The surface this binder covers is a patch of helices, strands and loops, with leucines, isoleucines and valines lying among aromatic and polar side chains. It belongs to a DNA replication and repair protein from Pseudomonas, and the sequence shown may be a single domain of it.

Target sequence: MNVVSIQPLRDSRQVLAVLAGSAAGGFPSPAADYYEPPISLDELLNIRAAHVFIVRVEGESMRDAGIFDGGVLIVDRSITPCSGQIVLAYVDNQPLVKRLAKAPGDGWLLESANPAYKTITPDEYASVDVFGVVTWDLTKHVF

The starting design is a 74-residue helical minibinder: SSLQEKFLKLFFGSEDKIAEKLSSYKSEDEFLKDLDKVVREFLKEHGTSAKVKNELADGLIVAIVFFPLYKESQ

Backbone model:
């Protein structure tokens, strides 16, 4: 499944909107509620912002995983990839969304979630690098 | 995670109510104000441990990414 765009969460319009809003409406810091420091929306987002990417995709190679053409994914680079997870990977510098699977031996395969598309075997390519793990597919919540 | 799912259910409600919830906001500022209120309520109920903050951050990211996508699709 081809990638249309990869946008860091920290550089997104969404984070900038939160920063503007949090200056006006952050958590209260009164002794009556808590004796703990306030936690703002931007502080919560900063826990993940360096590792999270908003990714737009196209094509049909992941349809059986519920990822459709024009889909929007959340990708997290802080997660160690495991077999069965859906990942964003670079295959000869091309970003692709695939399922990670174990190969015989110590290697990995990149599988499509569509029988019409071939499995990618890393030995056939100059480079294969996992960028991050897909944690959410937002397409099913919009459409 | 169950805390992420609880937060998203608290904010959006059931799946058949998501469109109604998102349509009710007149502006992104109104959305963010309501989101901030629900985050405060969630933290008051569940505490502020590292686990709660991490799982809440994951749910928060879903909500803030989803709102503009929904508005673009309308």
């Amino acid at each position: 499944m081809n990638v249309v765009s990869i946008q860091p969460l920290r550089d997104s319009r969404q984070v900038l909107a939160v920063l503007a809003g949090s200056a006006a409406g952050g958590f209260p810091s009164p002794a009556a509620d808590y004796y703990e420091p306030p936690i703002s929306l931007d502080e919560l987002l900063n826990i993940r912002a360096a590792h999270v990417f908003i990714v737009r995709v196209e094509g049909e190679s992941m349809r059986d995983a519920g990822i459709f053409d024009g889909g929007v994914l959340i990708v997290d680079r802080s997660i160690t990839p495991c077999s069965g997870q859906i990942v964003l990977a670079y295959v000869d510098n091309q970003p692709l969304v695939k399922r990670l699977a174990k190969a015989p031996g110590d290697g990995w395969l990149l599988e499509s979630a569509n029988p019409a598309y071939k499995t990618i075997t890393p030995d056939e390519y100059a480079s294969v690098d996992v960028f991050g793990v897909v944690t959410w597919d937002l397409t099913k919540h919009v459409f | 995670s169950s805390l992420q799912e609880k937060f998203l259910k608290l904010f959006f409600g059931s799946e058949d109510k998501i469109a109604e919830k998102l349509s009710s906001y007149k502006s992104e500022d109104e959305f963010l104000k309501d989101l901030d209120k629900v985050v405060r309520e969630f933290l008051k109920e569940h505490g502020t441990s590292a686990k709660v903050k991490n799982e809440l951050a994951d749910g928060l990211i879903v909500a803030i990414v989803f709102f503009p996508l929904y508005k673009e699709s309308q």

All structures here are computed, and every effect on binding is a judgment drawn from a modelled interface rather than a measurement. Each candidate mutates the incumbent, the best binder so far, and its mutations carry forward only if it takes the incumbent's place.

What happens with Gln4→Ala, in the binder's first helix, where the glutamine rests against the target's Trp136? The candidate scores above the starting design and becomes the incumbent. Alanine only grazes the tryptophan, while binder Val65 gains contact with target Ile74. The benefit may come from a small shift in how the binder sits.

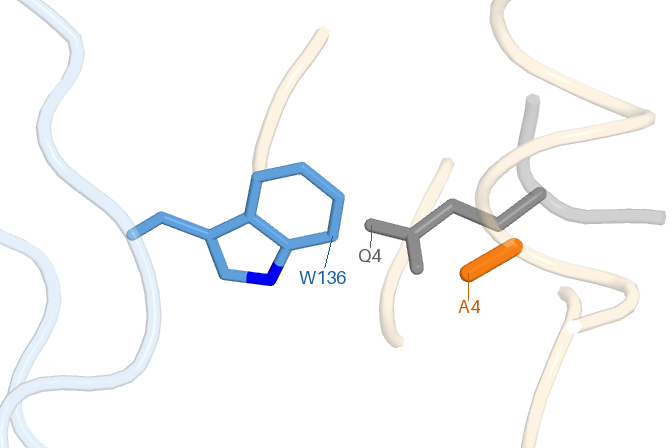
Gln4→Ala beside target Trp136, with the old side chain gray, the new one orange and target residues blue. These views use one predicted model apiece and draw its polar contacts as dashes; only those that persist from model to model count as bonds in the text.

Does shape matter in the fourth helix, where Leu69→Ile alters a side chain lying against target Val72 and Leu138? Predicted binding is about the same, so leucine stays. Isoleucine keeps Val72 but loses Leu138, suggesting that this particular contact is dispensable.

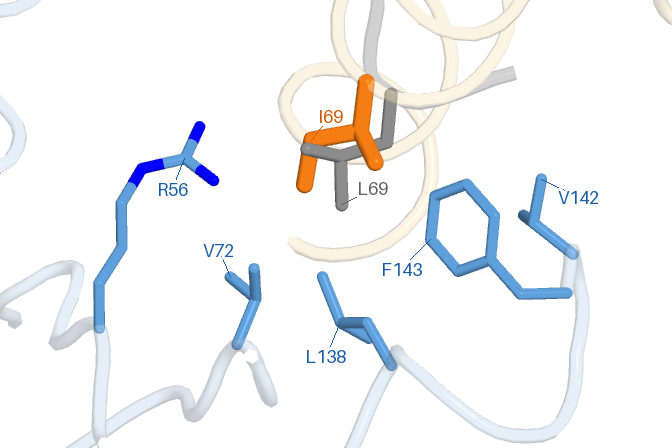
Leu69→Ile among target Arg56, Val72, Leu138, Val142 and Phe143.

What about Asn54→Leu, at a fourth-helix position that only brushes target Ile47 and Arg48? This is a far poorer predicted binder, and it is dropped. It cannot be placed reliably on the target, so no contacts explain the loss. A lightly engaged residue is evidently not always free to change.

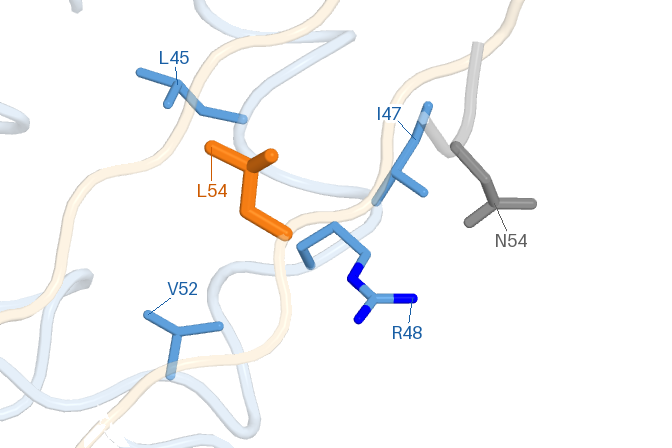
Asn54→Leu overlaid on the incumbent's pose, near target Leu45, Ile47, Arg48 and Val52.

How do Asp36→Leu and Leu69→Arg fare together, when the third-helix aspartate touches target Leu41 and the leucine meets target Val72 and Leu138? The pair scores below the incumbent and is set aside. Binder Leu36 adds contact with target Phe27. Binder Arg69 keeps Val72 and hydrogen-bonds to the backbone of target Gly70, but sits close to target Arg56. Repulsion between the arginines is a plausible cost, though neither mutation is tested alone.

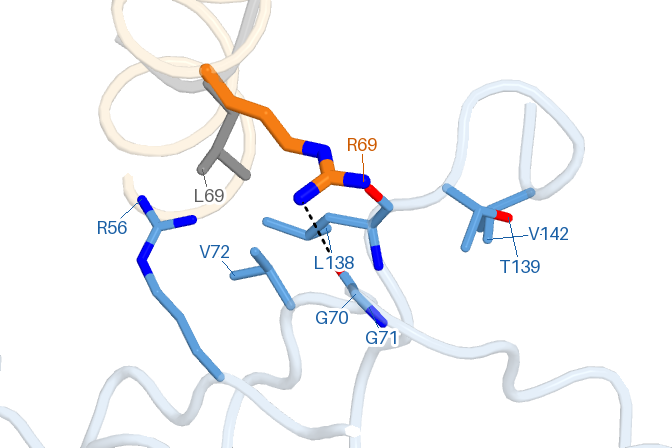
Leu69→Arg with target residues including Arg56, Gly70, Val72 and Leu138.

Binder Glu72, in the fourth helix, forms a salt bridge with target Arg56, so what does Glu72→Asn do? The candidate scores about level, and glutamate remains. Asparagine makes no steady target contact, while binder Asn54 gains a hydrogen bond to target Arg48. Either the bridge contributes little or the new bond offsets its loss.

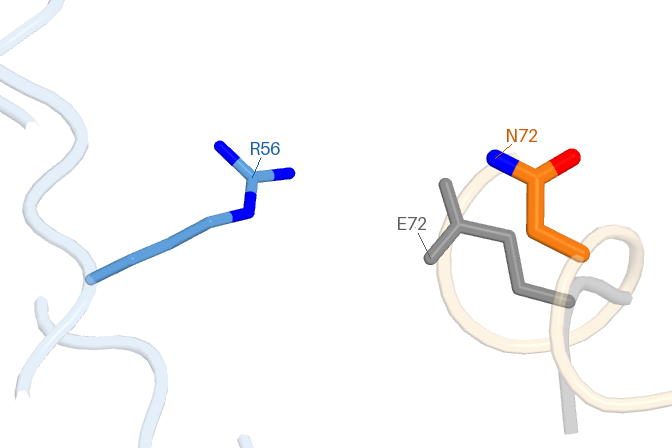
Glu72→Asn beside target Arg56.

What follows from Leu60→Lys with Ser73→Leu, where the fourth helix's leucine nestles among target Leu41, Leu44 and Leu45 and its serine touches target Phe143? The pair is predicted to impair binding severely and is discarded. No dependable bound arrangement emerges. Burying a charge among leucines is costly, which makes lysine the likelier culprit, but the two effects cannot be separated.

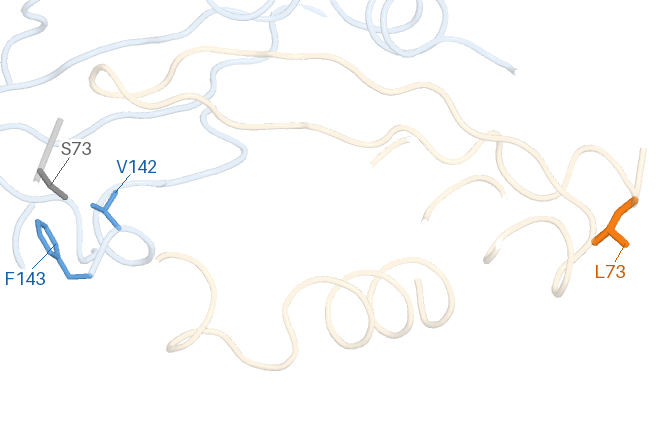
Ser73→Leu overlaid on the incumbent's pose, near target Val142 and Phe143.

And Leu32→Pro with Val62→Leu, given that the third-helix leucine touches target Ala17 and Val18, and the fourth-helix valine touches target Trp136? The result is a poorer predicted binder, so neither is kept. Proline meets target Val18 and Gly21, and the new leucine adds target Leu138. Other contacts appear, but binder Leu8, Ile61 and Val65 lose target Trp136, Val52 and Ile74, respectively. Proline lacks the backbone hydrogen-bond donor a helix uses and may distort it, or the larger leucine may displace its neighbours.

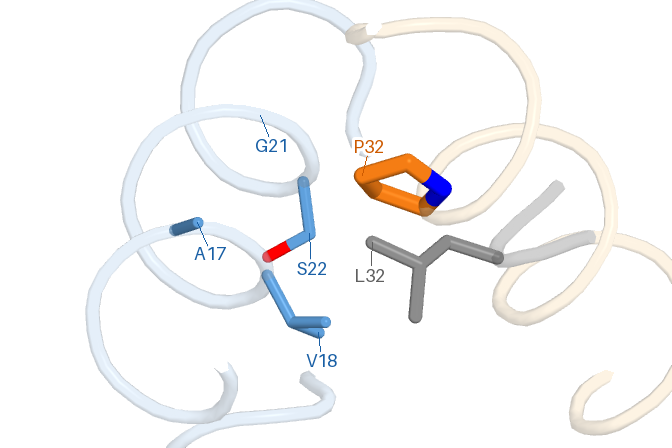
Leu32→Pro near target Ala17, Val18, Gly21 and Ser22.

Where alanine only skims target Trp136, what does Ala4→Glu bring? Predicted binding hardly moves, and alanine stays. Glutamate hydrogen-bonds to the tryptophan, perhaps repaying only the cost of shedding water. Since glutamate is about as large as glutamine, small size alone is unlikely to explain alanine's earlier gain.

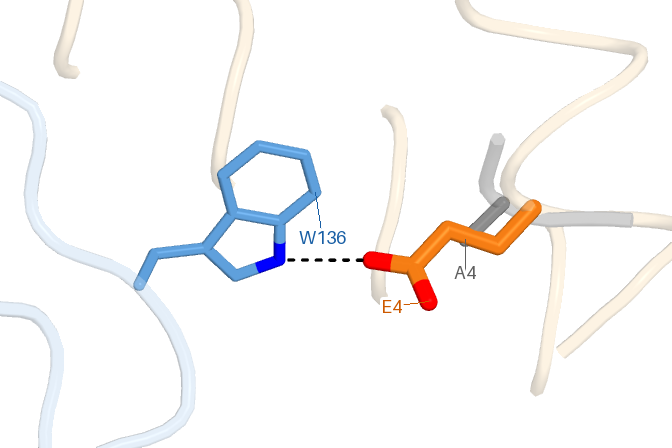
Ala4→Glu beside target Trp136.

How does the fourth helix take Leu60→Trp with Tyr70→Leu, when the leucine sits against target Leu41, Leu44 and Leu45 and the tyrosine scarcely reaches target Val142? The candidate scores far below the incumbent and is dropped. Its position on the target is too uncertain to read contacts from. Tryptophan may be too bulky for the leucine cluster, although losing the tyrosine could also matter.

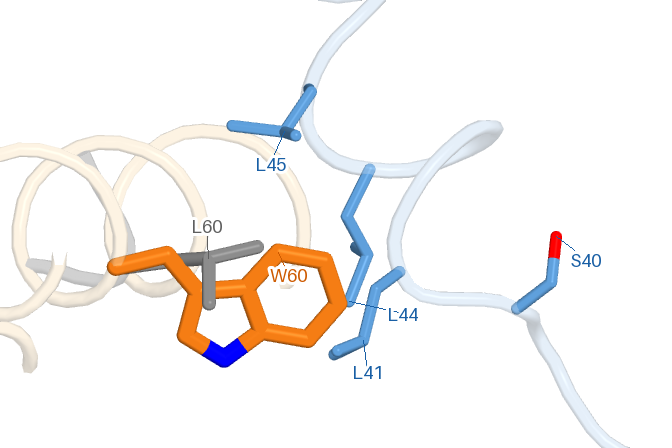
Leu60→Trp overlaid on the incumbent's pose, among target Ser40, Leu41, Leu44 and Leu45.

What of Phe66→Arg with Pro68→Val, in the same helix, where phenylalanine lies on target His141 and Val142 and proline on target Gln14? Together they are predicted to improve binding, and both carry forward. Arginine leans on target Leu138, valine keeps Gln14, and binder Ala4 and Glu5 settle against target Trp136. Removing a proline may make the helix more regular, but neither mutation can claim the gain alone.

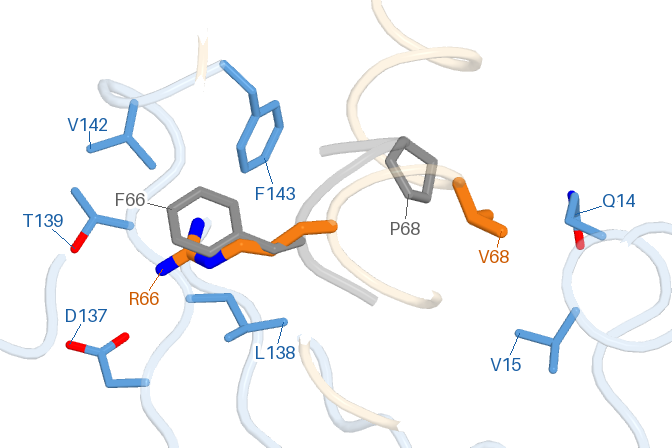
Phe66→Arg and Pro68→Val with target residues including Gln14, Leu138 and Val142.

With that valine resting on target Gln14, what comes of Val68→Ile? The candidate is a better predicted binder and becomes the incumbent. Isoleucine holds the same contact, and binder Val62 now reaches target Ile74. The extra carbon probably fills the space beside the glutamine more snugly.

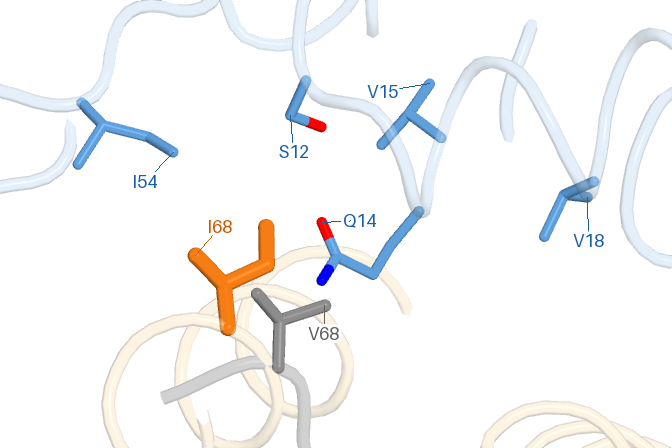
Val68→Ile among target Ser12, Gln14, Val15, Val18 and Ile54.

Does Asp36→Glu, lengthening the acid that touches target Leu41, make a difference? There is essentially none in the prediction, so aspartate is retained. Glutamate touches the same leucine, and its added reach finds no new partner.

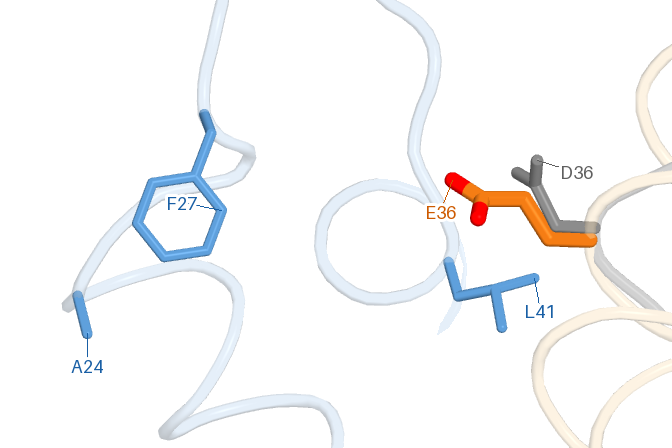
Asp36→Glu near target Ala24, Phe27 and Leu41.

Isoleucine lies against the target's polar Gln14, so how does Ile68→Arg do? It scores far below the incumbent, and isoleucine stays. Arginine leaves Gln14 and makes only glancing contact with target Gln7, Ser12 and Ile54. Binder Leu60 also loses target Leu45, and binder Phe67 loses Gln14. This spot seems to suit compact nonpolar packing, even though the partner is polar.

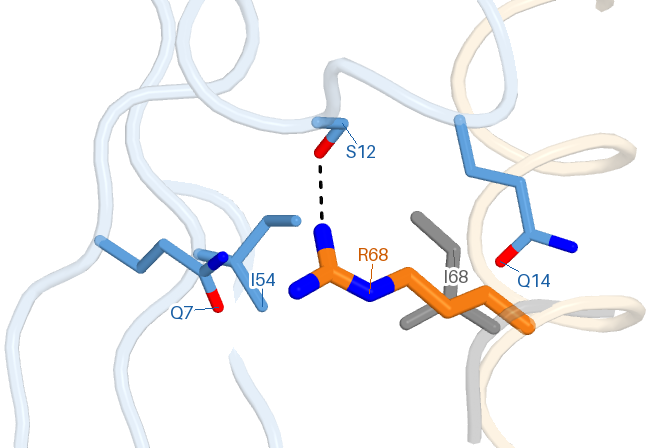
Ile68→Arg among target Gln7, Ser12, Gln14 and Ile54.

What if Asp36→Ser removes the charge next to target Leu41? The candidate roughly ties with the incumbent and is not adopted. Serine still touches that leucine, now joined by binder Leu35. Taken with the glutamate result, this suggests that neither charge nor exact length matters much here.

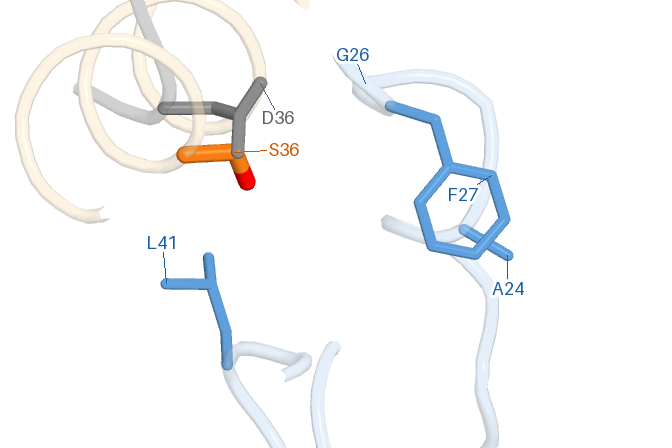
Asp36→Ser near target Ala24, Gly26, Phe27 and Leu41.

Where does Leu32→Lys with Leu60→Ile land, given that the first leucine touches target Val18 and the second meets target Leu41, Leu44 and Leu45? The pair is predicted to impair binding and is left behind. Lysine keeps Val18, isoleucine loses Leu44, and binder Asp58 comes close to the similarly charged target Asp76. Looser packing and repulsion could both contribute, and the blame cannot be assigned to one mutation.

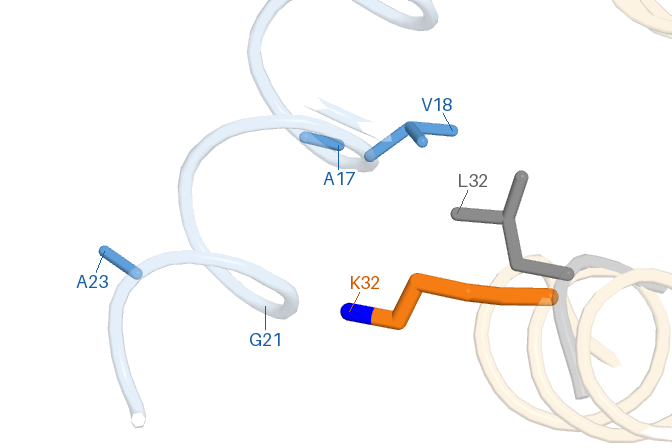
Leu32→Lys near target Ala17, Val18, Gly21 and Ala23.

How about Leu56→Phe with Glu72→Gln, changing a fourth-helix contact with target Leu44 and the salt bridge to target Arg56? This candidate is a poorer predicted binder, so the incumbent stands. Phenylalanine stays on Leu44 and glutamine hydrogen-bonds to Arg56. Amid other shifts, binder Glu5 and Val62 lose target Trp136 and Ile74, respectively. Because an earlier incumbent tolerated losing the bridge, the bulky ring is the more likely cause.

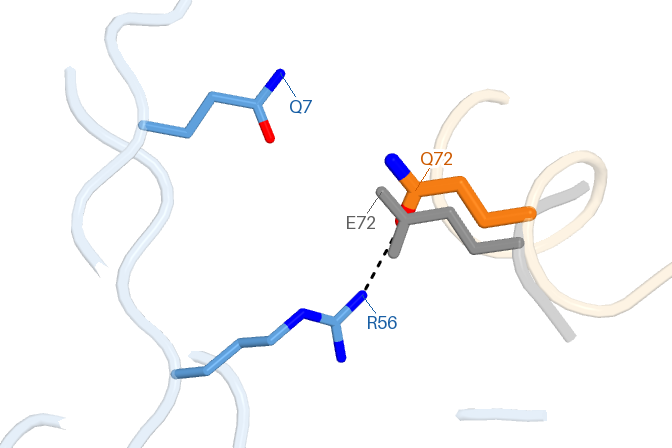
Glu72→Gln near target Gln7 and Arg56.

What does Arg66→Leu do where the arginine leans on target Leu138? Predicted binding is much the same, and arginine remains. Leucine touches target His141 instead. The positive charge therefore looks unnecessary, which hints that replacing binder Pro68 mattered more in the earlier pair.

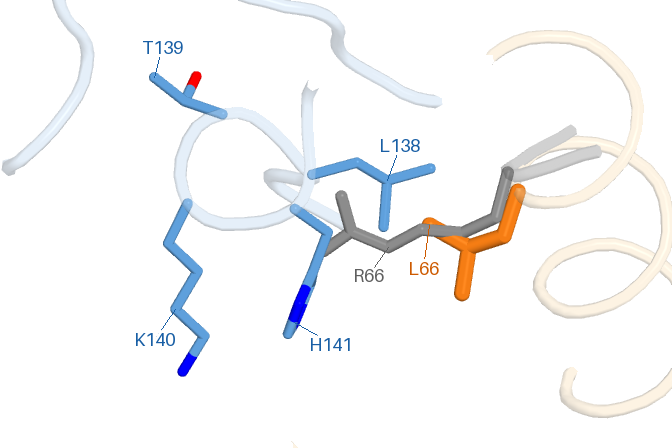
Arg66→Leu beside target Leu138, Thr139, Lys140 and His141.

In the third helix, where a glutamate rests against target Gln14, what is the effect of Glu28→Tyr? The candidate scores above the incumbent and replaces it. Tyrosine keeps that contact and adds a hydrogen bond to the glutamine's backbone. Elsewhere, binder Ala57 and Asp58 gain packing against target Arg48 as binder Ile61 loses it. A rigid ring tipped with a hydroxyl may help by offering packing and hydrogen bonding together.

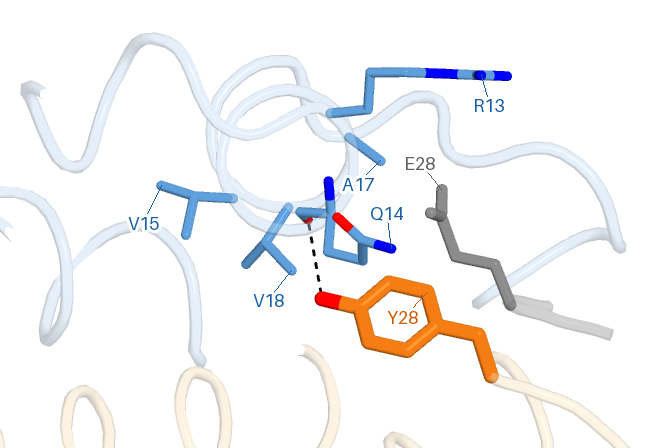
Glu28→Tyr among target Arg13, Gln14, Val15, Ala17 and Val18.

That candidate is the best overall, a far better predicted binder than the start, with a confidently modelled interface. It carries Gln4→Ala, Glu28→Tyr, Phe66→Arg and, by way of valine, Pro68→Ile.

Final sequence: SSLAEKFLKLFFGSEDKIAEKLSSYKSYDEFLKDLDKVVREFLKEHGTSAKVKNELADGLIVAIVRFILYKESQ

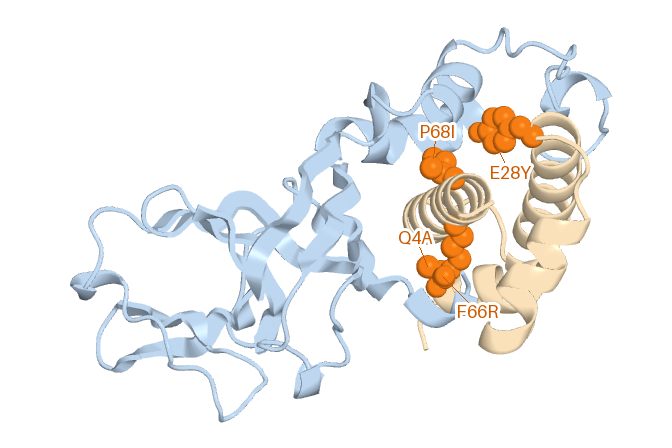
The final complex, with the target pale blue, the binder pale orange and side chains that differ from the start as orange spheres.

For this target, the predictions favor a largely aliphatic face on the binder's fourth helix. Binder Leu56, Leu60 and Ile64 cover the target's cluster of Leu41, Leu44 and Leu45, helped by Leu32 and Val39 from the third helix. Binder Ile61, Val62, Val65 and Leu69 lie across the target's strands, and the first helix meets target Trp136, where alanine or glutamate serves at position 4. Around target Gln14, the favored binder residues are isoleucine at 68 for nonpolar packing and tyrosine at 28 for its backbone hydrogen bond.

Binder Asp58 and Glu72 form salt bridges with target Arg48 and Arg56, though the latter bridge appears optional, and binder positions 36 and 66 accept charged or neutral side chains. The predictions most clearly disfavor arginine at 68 and leucine in place of Asn54. With less certainty, because these mutations come in pairs, they favor keeping leucine at 60 and avoiding proline at 32, phenylalanine at 56, and a positive charge at 69 beside target Arg56.